# Design review: a minibinder for an Immunity 22 family protein

A leucine in a loop of the target offers a hydrophobic foothold in a site otherwise rich in acidic residues and tyrosines. The target is an Immunity 22 family protein from Gammaproteobacteria, and the binder is a 63-residue helical miniprotein. All structures and outcomes here are computed by a structural model, so they are plausible but untested.

Target sequence: MPERDYSEDENYYSQGFERDGVVSIWLELAKHQEESEDDALQDCCGVGYYNLDHQETNYLDEVAHLDQLFADISYSDSFSKPPISKAKSMGIESAYWVLAQFNFAYDPSRVKREPTNELVFIGFFSYSTTQSNFGLNKSNNSLD

Starting binder: MSRRIPPEELQAAMERVMERARARRAALGMEPLDLDDPEEVERFLRKYSPHYRRYYRRLRRAA

Computed backbone of the complex, before any changes:
């Protein structure tokens, strides 16, 4: 007999994590299983629903410096310094994989999952979709 | 696929991602993604949910 009524998970859509203008950041410190069918947020972080269109990831073939991991994440110029600084304060200078969930304010105290050492929640951070290298604040065209 | 994301939802999301890529590249005057180059497609999908790469690999194996 199942322990839960699968159709009665009333918190799946209503955990209260959706929040415009912030991005939640996780780091995986060691190489994860690419063959796994697990969902990092649902299976490891106790997340129910999340918008698939708002998730971005990055990884390299080996453990990499954090600035390399964040470089390809959308809007990272507007948000990546705070999570990198926070990760360093936690003793993390490199990682295998980053997961960014946009418009999402995860809170681990609101879920009933045991912590995992494989996927570390860094925090959620403000980001901007309007920051541009074309702006008048840039006086040097050679930055591109 | 007994997935936490319904198969029709995953397919629709994949179609949206690929259409956005096509439109953005066209707006920038770039060549479209080469759909006959699996390495190029996989590099593009690396940036998104792992569900997309898994789905793409399943489609390729079925072809």
């Amino acid at each position: 007999m199942p322990e839960r009524d699968y159709s009665e998970d009333e918190n799946y859509y209503s955990q209260g994590f959706e929040r415009d203008g912030v991005v939640s950041i996780w780091l995986e410190l060691a190489k994860h299983q690419e063959e796994s069918e697990d969902d990092a947020l649902q299976d490891c972080c106790g997340v129910g629903y999340y918008n698939l269109d708002h998730q971005e990831t990055n990884y390299l073939d080996e453990v990499a410096h954090l600035d390399q991991l964040f470089a390809d994440i959308s809007y990272s110029d507007s948000f990546s310094k705070p999570p990198i600084s926070k990760a360093k304060s936690m003793g993390i200078e490199s990682a295998y994989w980053v997961l960014a969930q946009f418009n999402f304010a995860y809170d681990p105290s609101r879920v009933k999952r045991e912590p995992t050492n494989e996927l570390v929640f860094i925090g959620f951070f403000s980001y901007s979709t309007t920051q541009s290298n074309f702006g008048l604040n840039k006086s040097n065209n050679s930055l591109d | 696929m007994s997935r936490r994301i319904p198969p029709e939802e995953l397919q629709a999301a994949m179609e949206r991602v690929m259409e956005r890529a096509r439109a953005r590249r066209a707006a920038l005057g770039m060549e479209p993604l080469d759909l006959d180059d699996p390495e190029e497609v996989e590099r593009f999908l690396r940036k998104y949910s792992p569900h997309y790469r898994r789905y793409y690999r399943r489609l390729r194996r079925a072809a």

Initially, binder Ile5 and Tyr52 rest against that leucine, target Leu52. Binder Arg4 and Arg16 form salt bridges with target Asp43 and Asp53, respectively, while binder residues 46 to 49 run along the target strand spanning Gln55 to Tyr59.

## R46Y

With R46Y in helix 2, the modelled interface deteriorates sharply. Binder Arg46 lies against target Tyr59 and hydrogen bonds to its backbone, while its own backbone bonds to target Thr57. The variant has no reliable pose, perhaps because a rigid ring cannot copy arginine's flexible, charged reach. The starting sequence remains the working design.

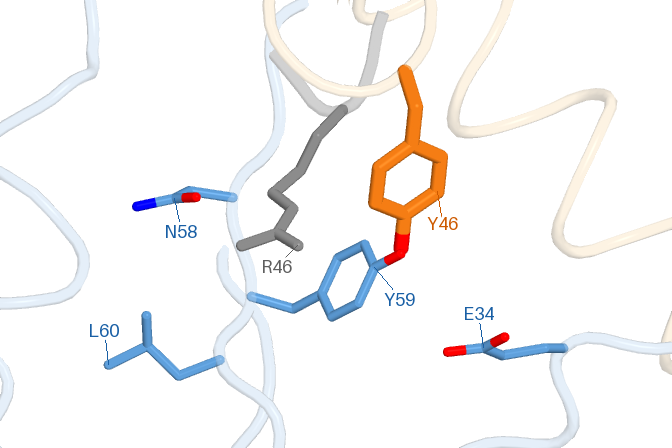
R46Y on the earlier pose, with the old side chain gray, the new one orange, and target Glu34, Asn58, Tyr59 and Leu60 blue. Only one of the repeated predictions is pictured each time, with dashes for its possible hydrogen bonds; the text follows the consensus of the predictions, so the two can differ.

## K47E

K47E, also in helix 2, is predicted to bind far worse. Binder Lys47 leans on target Glu56 and shares a backbone hydrogen bond with Thr57. With glutamate, the model cannot place the binder confidently, plausibly because this acidic surface repels it. Lysine stays.

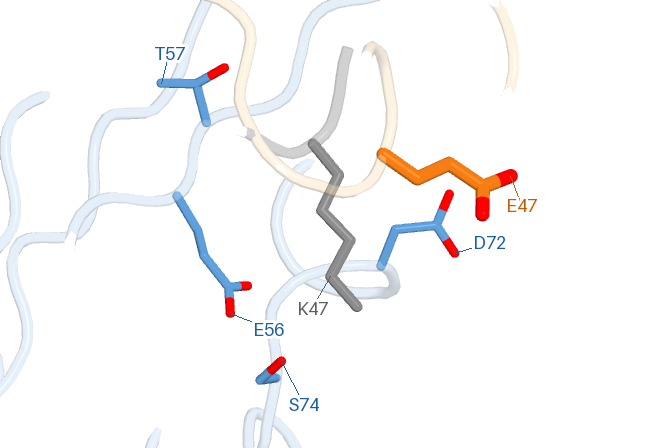
K47E on the earlier pose, near target Glu56, Thr57, Asp72 and Ser74.

## Y52F

The modelled interface improves with Y52F in helix 3. Both rings pack against target Leu52, so the contacts do not explain the gain, though shedding a hydroxyl may suit a hydrophobic neighbor. Phe52 joins the working design.

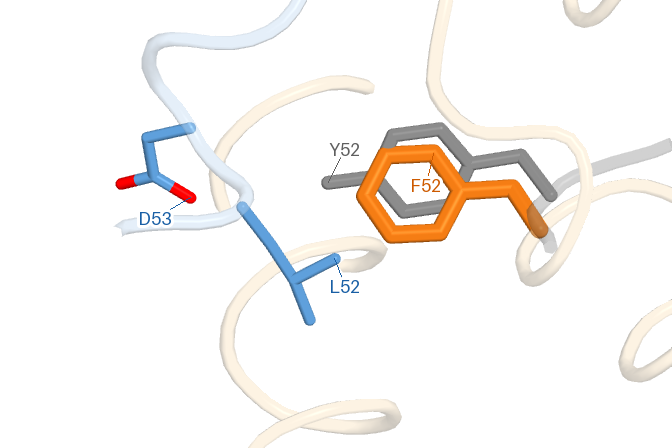
Y52F beside target Leu52 and Asp53.

## R46M

R46M makes the design much less likely to bind, by the model. Methionine could in principle preserve arginine's packing on target Tyr59 and its backbone bond to Thr57, yet no dependable pose emerges. Since tyrosine also fails here, the charged, hydrogen-bonding tip probably matters. Arg46 is retained.

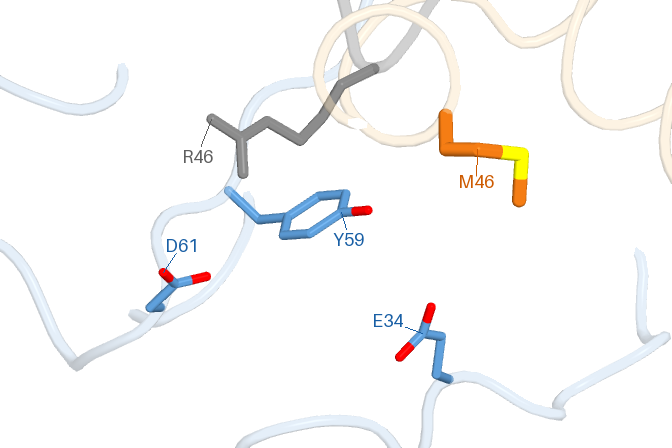
R46M near target Glu34, Tyr59 and Asp61.

## I5Y

I5Y, in the binder's N-terminal loop, is predicted to bind better. Isoleucine touches only target Leu52, whereas tyrosine also packs against Tyr49 and hydrogen bonds to the Tyr50 backbone. A ring with a polar tip seems to suit this loop.

The pose shifts too. Binder Glu9 gains a hydrogen bond to target Tyr49, and binder Arg46 a salt bridge to target Glu34. Binder Arg20 trades its salt bridge with target Asp53 for a bond to that residue's backbone, while binder Tyr48 and Arg54 lose bonds to target Thr57 and Ser36. Tyr5 is carried forward.

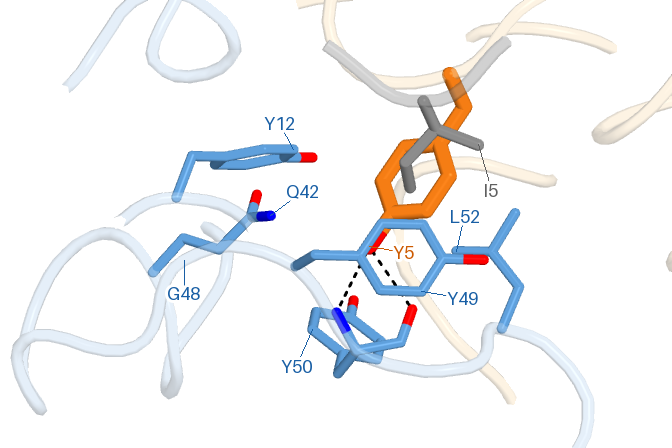
I5Y with the old binder on the new pose, among target residues including Tyr49, Tyr50 and Leu52.

## E9F and A13L

When E9F and A13L enter helix 1 together, the modelled interface deteriorates greatly. Binder Glu9 both packs against and hydrogen bonds to target Tyr49, but phenylalanine finds no lasting partner. Leucine at 13 touches target Leu52 as alanine does. Elsewhere, binder Tyr5 gains a bond to target Gln42, while binder Arg20 and Tyr48 lose contacts with target Asp53 and Glu56. Losing Glu9 is a plausible cause, but neither mutation is isolated. Both are dropped.

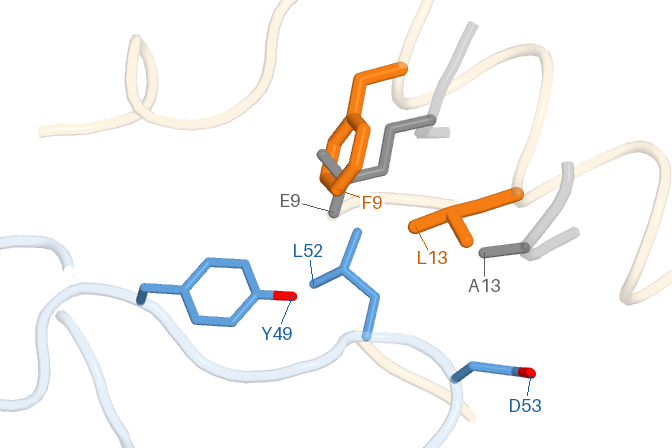
E9F and A13L with target Tyr49, Leu52 and Asp53.

## Y5G

By the model, the Y5G variant is far less likely to bind. Glycine gives up tyrosine's contacts with target Tyr49, Tyr50 and Leu52 and only grazes Asp5 and Gln42. The pose moves, undoing the Glu9 and Arg46 bonds that the binder gains with I5Y. The ring appears to anchor more than its own loop, and it stays.

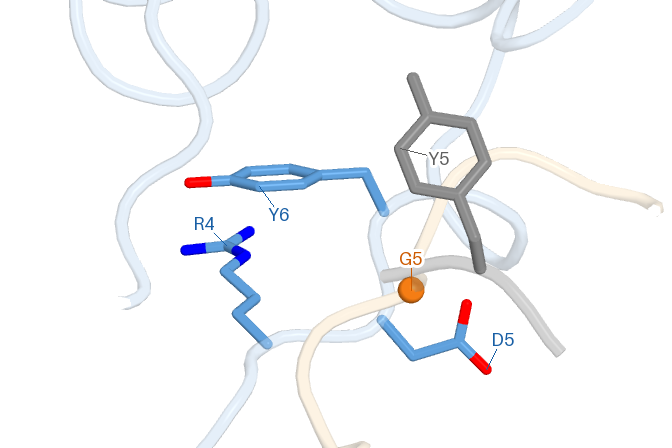
Y5G with the old binder on the new pose, near target Arg4, Asp5 and Tyr6.

## L10F

L10F in helix 1 leaves predicted binding essentially unchanged. The binder's leucine only brushes target Leu52, whereas phenylalanine packs against it, and binder Arg20 regains its salt bridge to target Asp53. These added contacts bring no evident benefit, so the working design keeps Leu10.

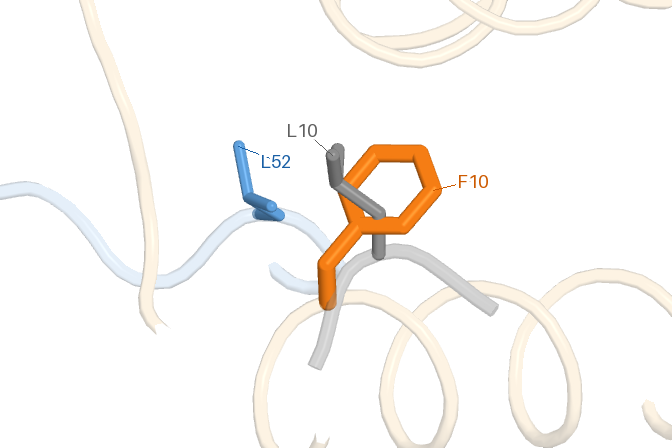
L10F next to target Leu52.

## S49W

S49W, in the loop between helices 2 and 3, is predicted to bind much worse. Binder Ser49 now nestles against target Tyr50 and hydrogen bonds to it. Tryptophan leaves the binder without a credible placement, suggesting too little room for so large a ring. Serine is kept.

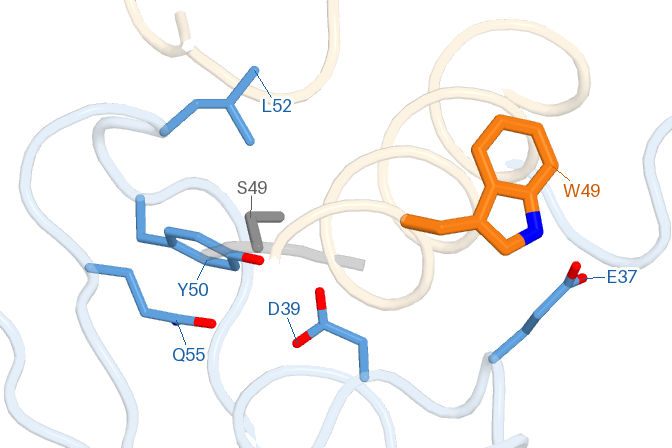
S49W on the earlier pose, among target Glu37, Asp39, Tyr50, Leu52 and Gln55.

## R16F

The modelled interface deteriorates severely with R16F in helix 1. The mutation removes the salt bridge to target Asp53, and the pose becomes uncertain. A neutral ring cannot balance that carboxylate, which likely accounts for the loss. Arg16 remains.

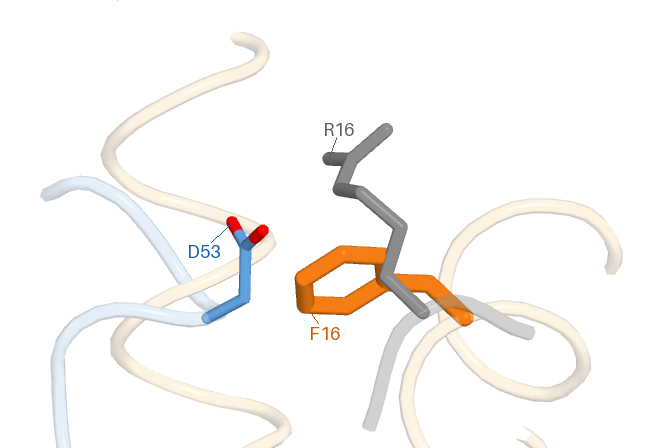
R16F on the earlier pose, opposite target Asp53.

## R16Q and K47E

Pairing R16Q with K47E makes binding far less likely, by the model. In the working design, Arg16 and Lys47 form salt bridges with target Asp53 and Asp72. The variant can make neither and has no trustworthy pose. K47E is already very damaging alone, so the cost of glutamine is unknown. Neither is adopted.

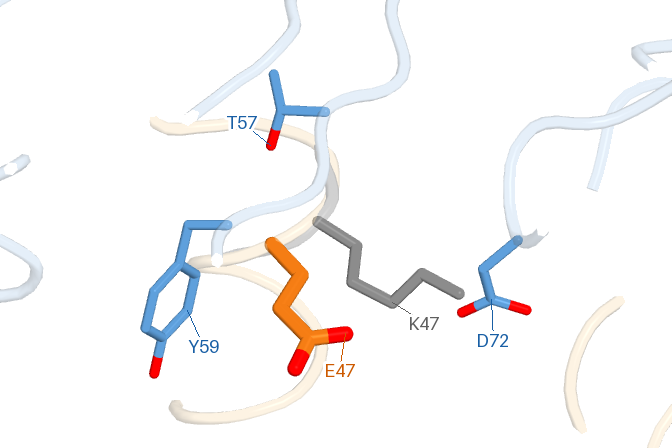
K47E from this pair on the earlier pose, with target Thr57, Tyr59 and Asp72.

## R53Q

The variant carrying R53Q in helix 3 is predicted to bind worse. Binder Arg53 hydrogen bonds to the backbone of target Ser36, while glutamine, perhaps too short, holds no stable contact. The binder's Arg3 and Arg4 gain hydrogen bonds, but its Arg46, Tyr48 and Phe52 lose contacts with target Glu34, Glu56 and Leu52, respectively. Arg53 stays.

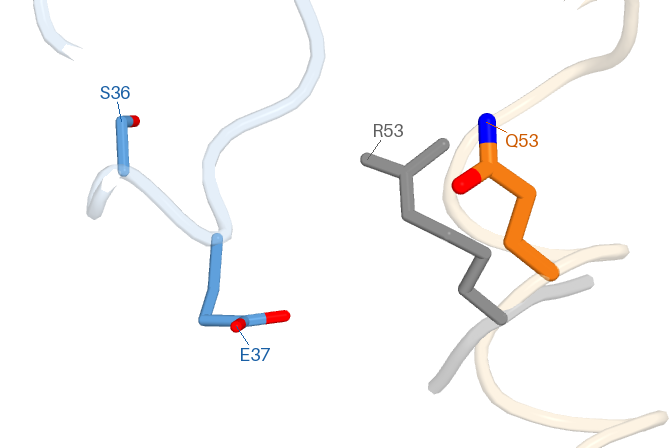
R53Q beside target Ser36 and Glu37.

## K47E and F52Y

With K47E and the reversion F52Y, the modelled interface deteriorates drastically. No convincing pose remains to support binder Lys47's former contacts with target Thr57 and Asp72, or the ring's packing on target Leu52. Charge reversal is probably the main cause, since the starting binder docks with Tyr52. Both are discarded.

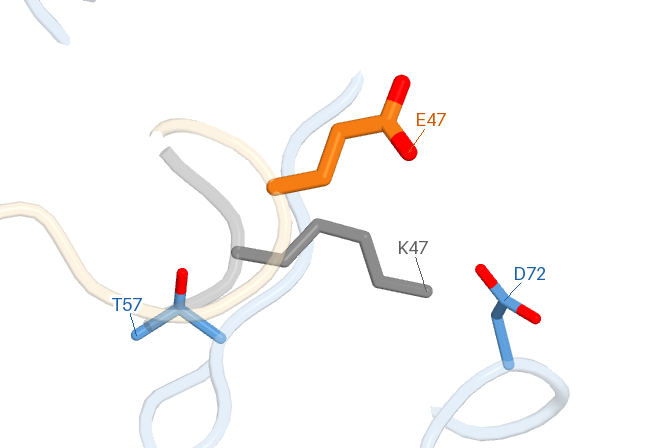
K47E from this pair on the earlier pose, with target Thr57 and Asp72.

## A13S and Y48H

Together, A13S in helix 1 and Y48H just after helix 2 make the design more likely to bind, by the model. Serine keeps alanine's contact with target Leu52 and adds a hydrogen bond to Asp53. Histidine exchanges tyrosine's packing on target Glu56 for a bond to the Gln55 backbone. Binder His51 loses its bond to target Asp39. The new polar contacts may outweigh that loss, though neither mutation can be credited alone. Both enter the working design.

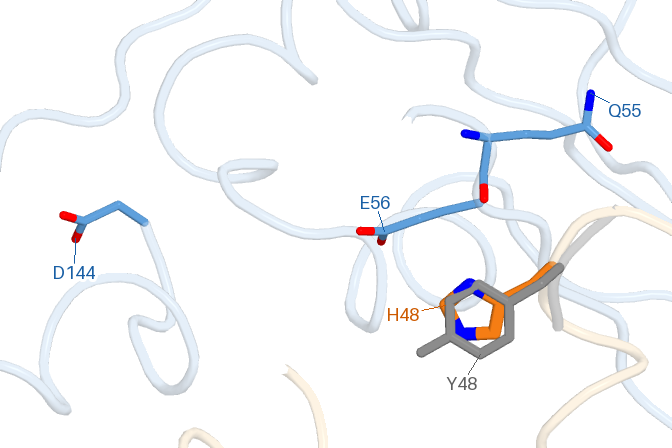
Y48H with target Gln55, Glu56 and Asp144.

## Y5L

Y5L is predicted to bind worse. Leucine sustains none of tyrosine's contacts with target Tyr49, Tyr50 and Leu52. As the pose shifts, binder residues 46 to 48 gain contacts along the target strand, but binder Arg4 lets go of target Tyr6 and Tyr12, and binder Glu9 loses its bond to target Tyr49. Hydrophobicity alone seems insufficient here, and Tyr5 is retained.

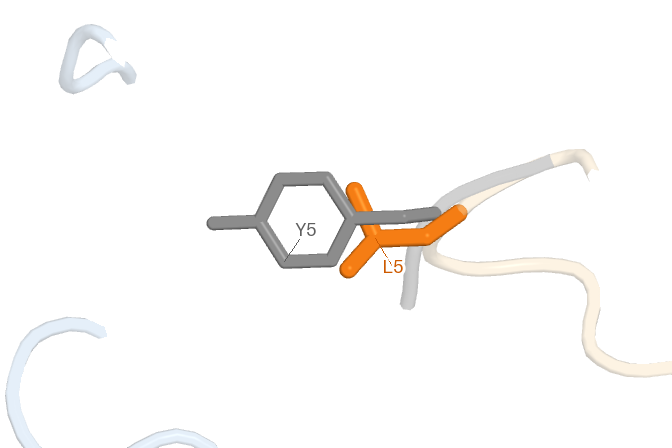
Y5L with the old binder on the new pose and no target residue close enough to draw.

## R4W and Y5W

R4W with Y5W causes the modelled interface to deteriorate steeply. Binder Arg4 packs against target Tyr6, hydrogen bonds with Tyr12 and Gln42, and pairs with Asp43, while binder Tyr5 holds the target's Leu52 loop. Neither tryptophan keeps a steady contact. The pose moves, and binder Glu9 and Ser13 part from target Tyr49 and Leu52. Lost charge, added bulk or both could be responsible. Neither mutation is kept.

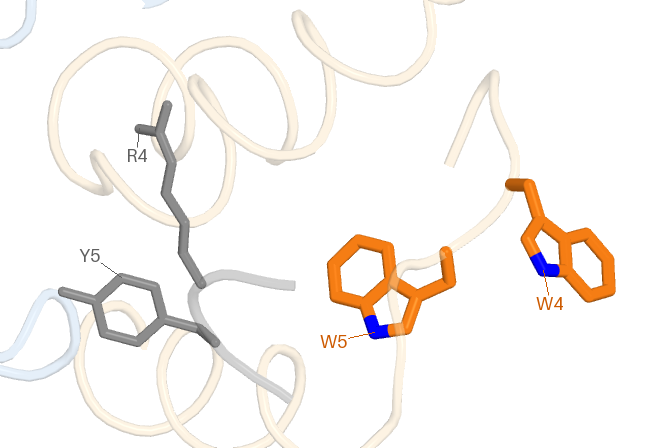
R4W and Y5W with the old binder on the new pose and no target residue within drawing range.

## The final design: I5Y, A13S, Y48H and Y52F

The best design carries these four mutations. Its interface is modelled with confidence, and it is predicted to bind far better than the start.

Final binder: MSRRYPPEELQASMERVMERARARRAALGMEPLDLDDPEEVERFLRKHSPHFRRYYRRLRRAA

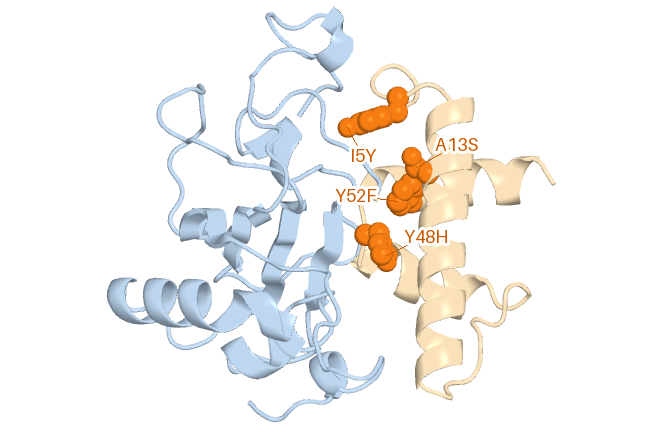
The final complex, with the target pale blue, the binder pale orange and the mutated side chains as orange spheres.

## What this target wants

The predictions favor aromatic packing around target Leu52. Tyrosine is the best residue tried at binder position 5, where it combines packing with a hydrogen bond to the target backbone, and phenylalanine is preferred to tyrosine at binder position 52. Another ring at position 10 adds nothing evident.

Around this patch, the model favors long, positive binder side chains: Arg16 for target Asp53, Arg46 for target Glu34 and Tyr59, Lys47 for target Asp72, and Arg53 for the target's Ser36 backbone. Small, polar Ser49 suits the binder's loop beside target Tyr50. Binder Arg4, Glu9, Ser13 and His48 also look useful, though the evidence comes only from paired mutations.

The predictions argue against a negative charge at binder position 47, uncharged replacements at 16, 46 or 53, a bulky ring at 49, and glycine or an aliphatic side chain in place of Tyr5.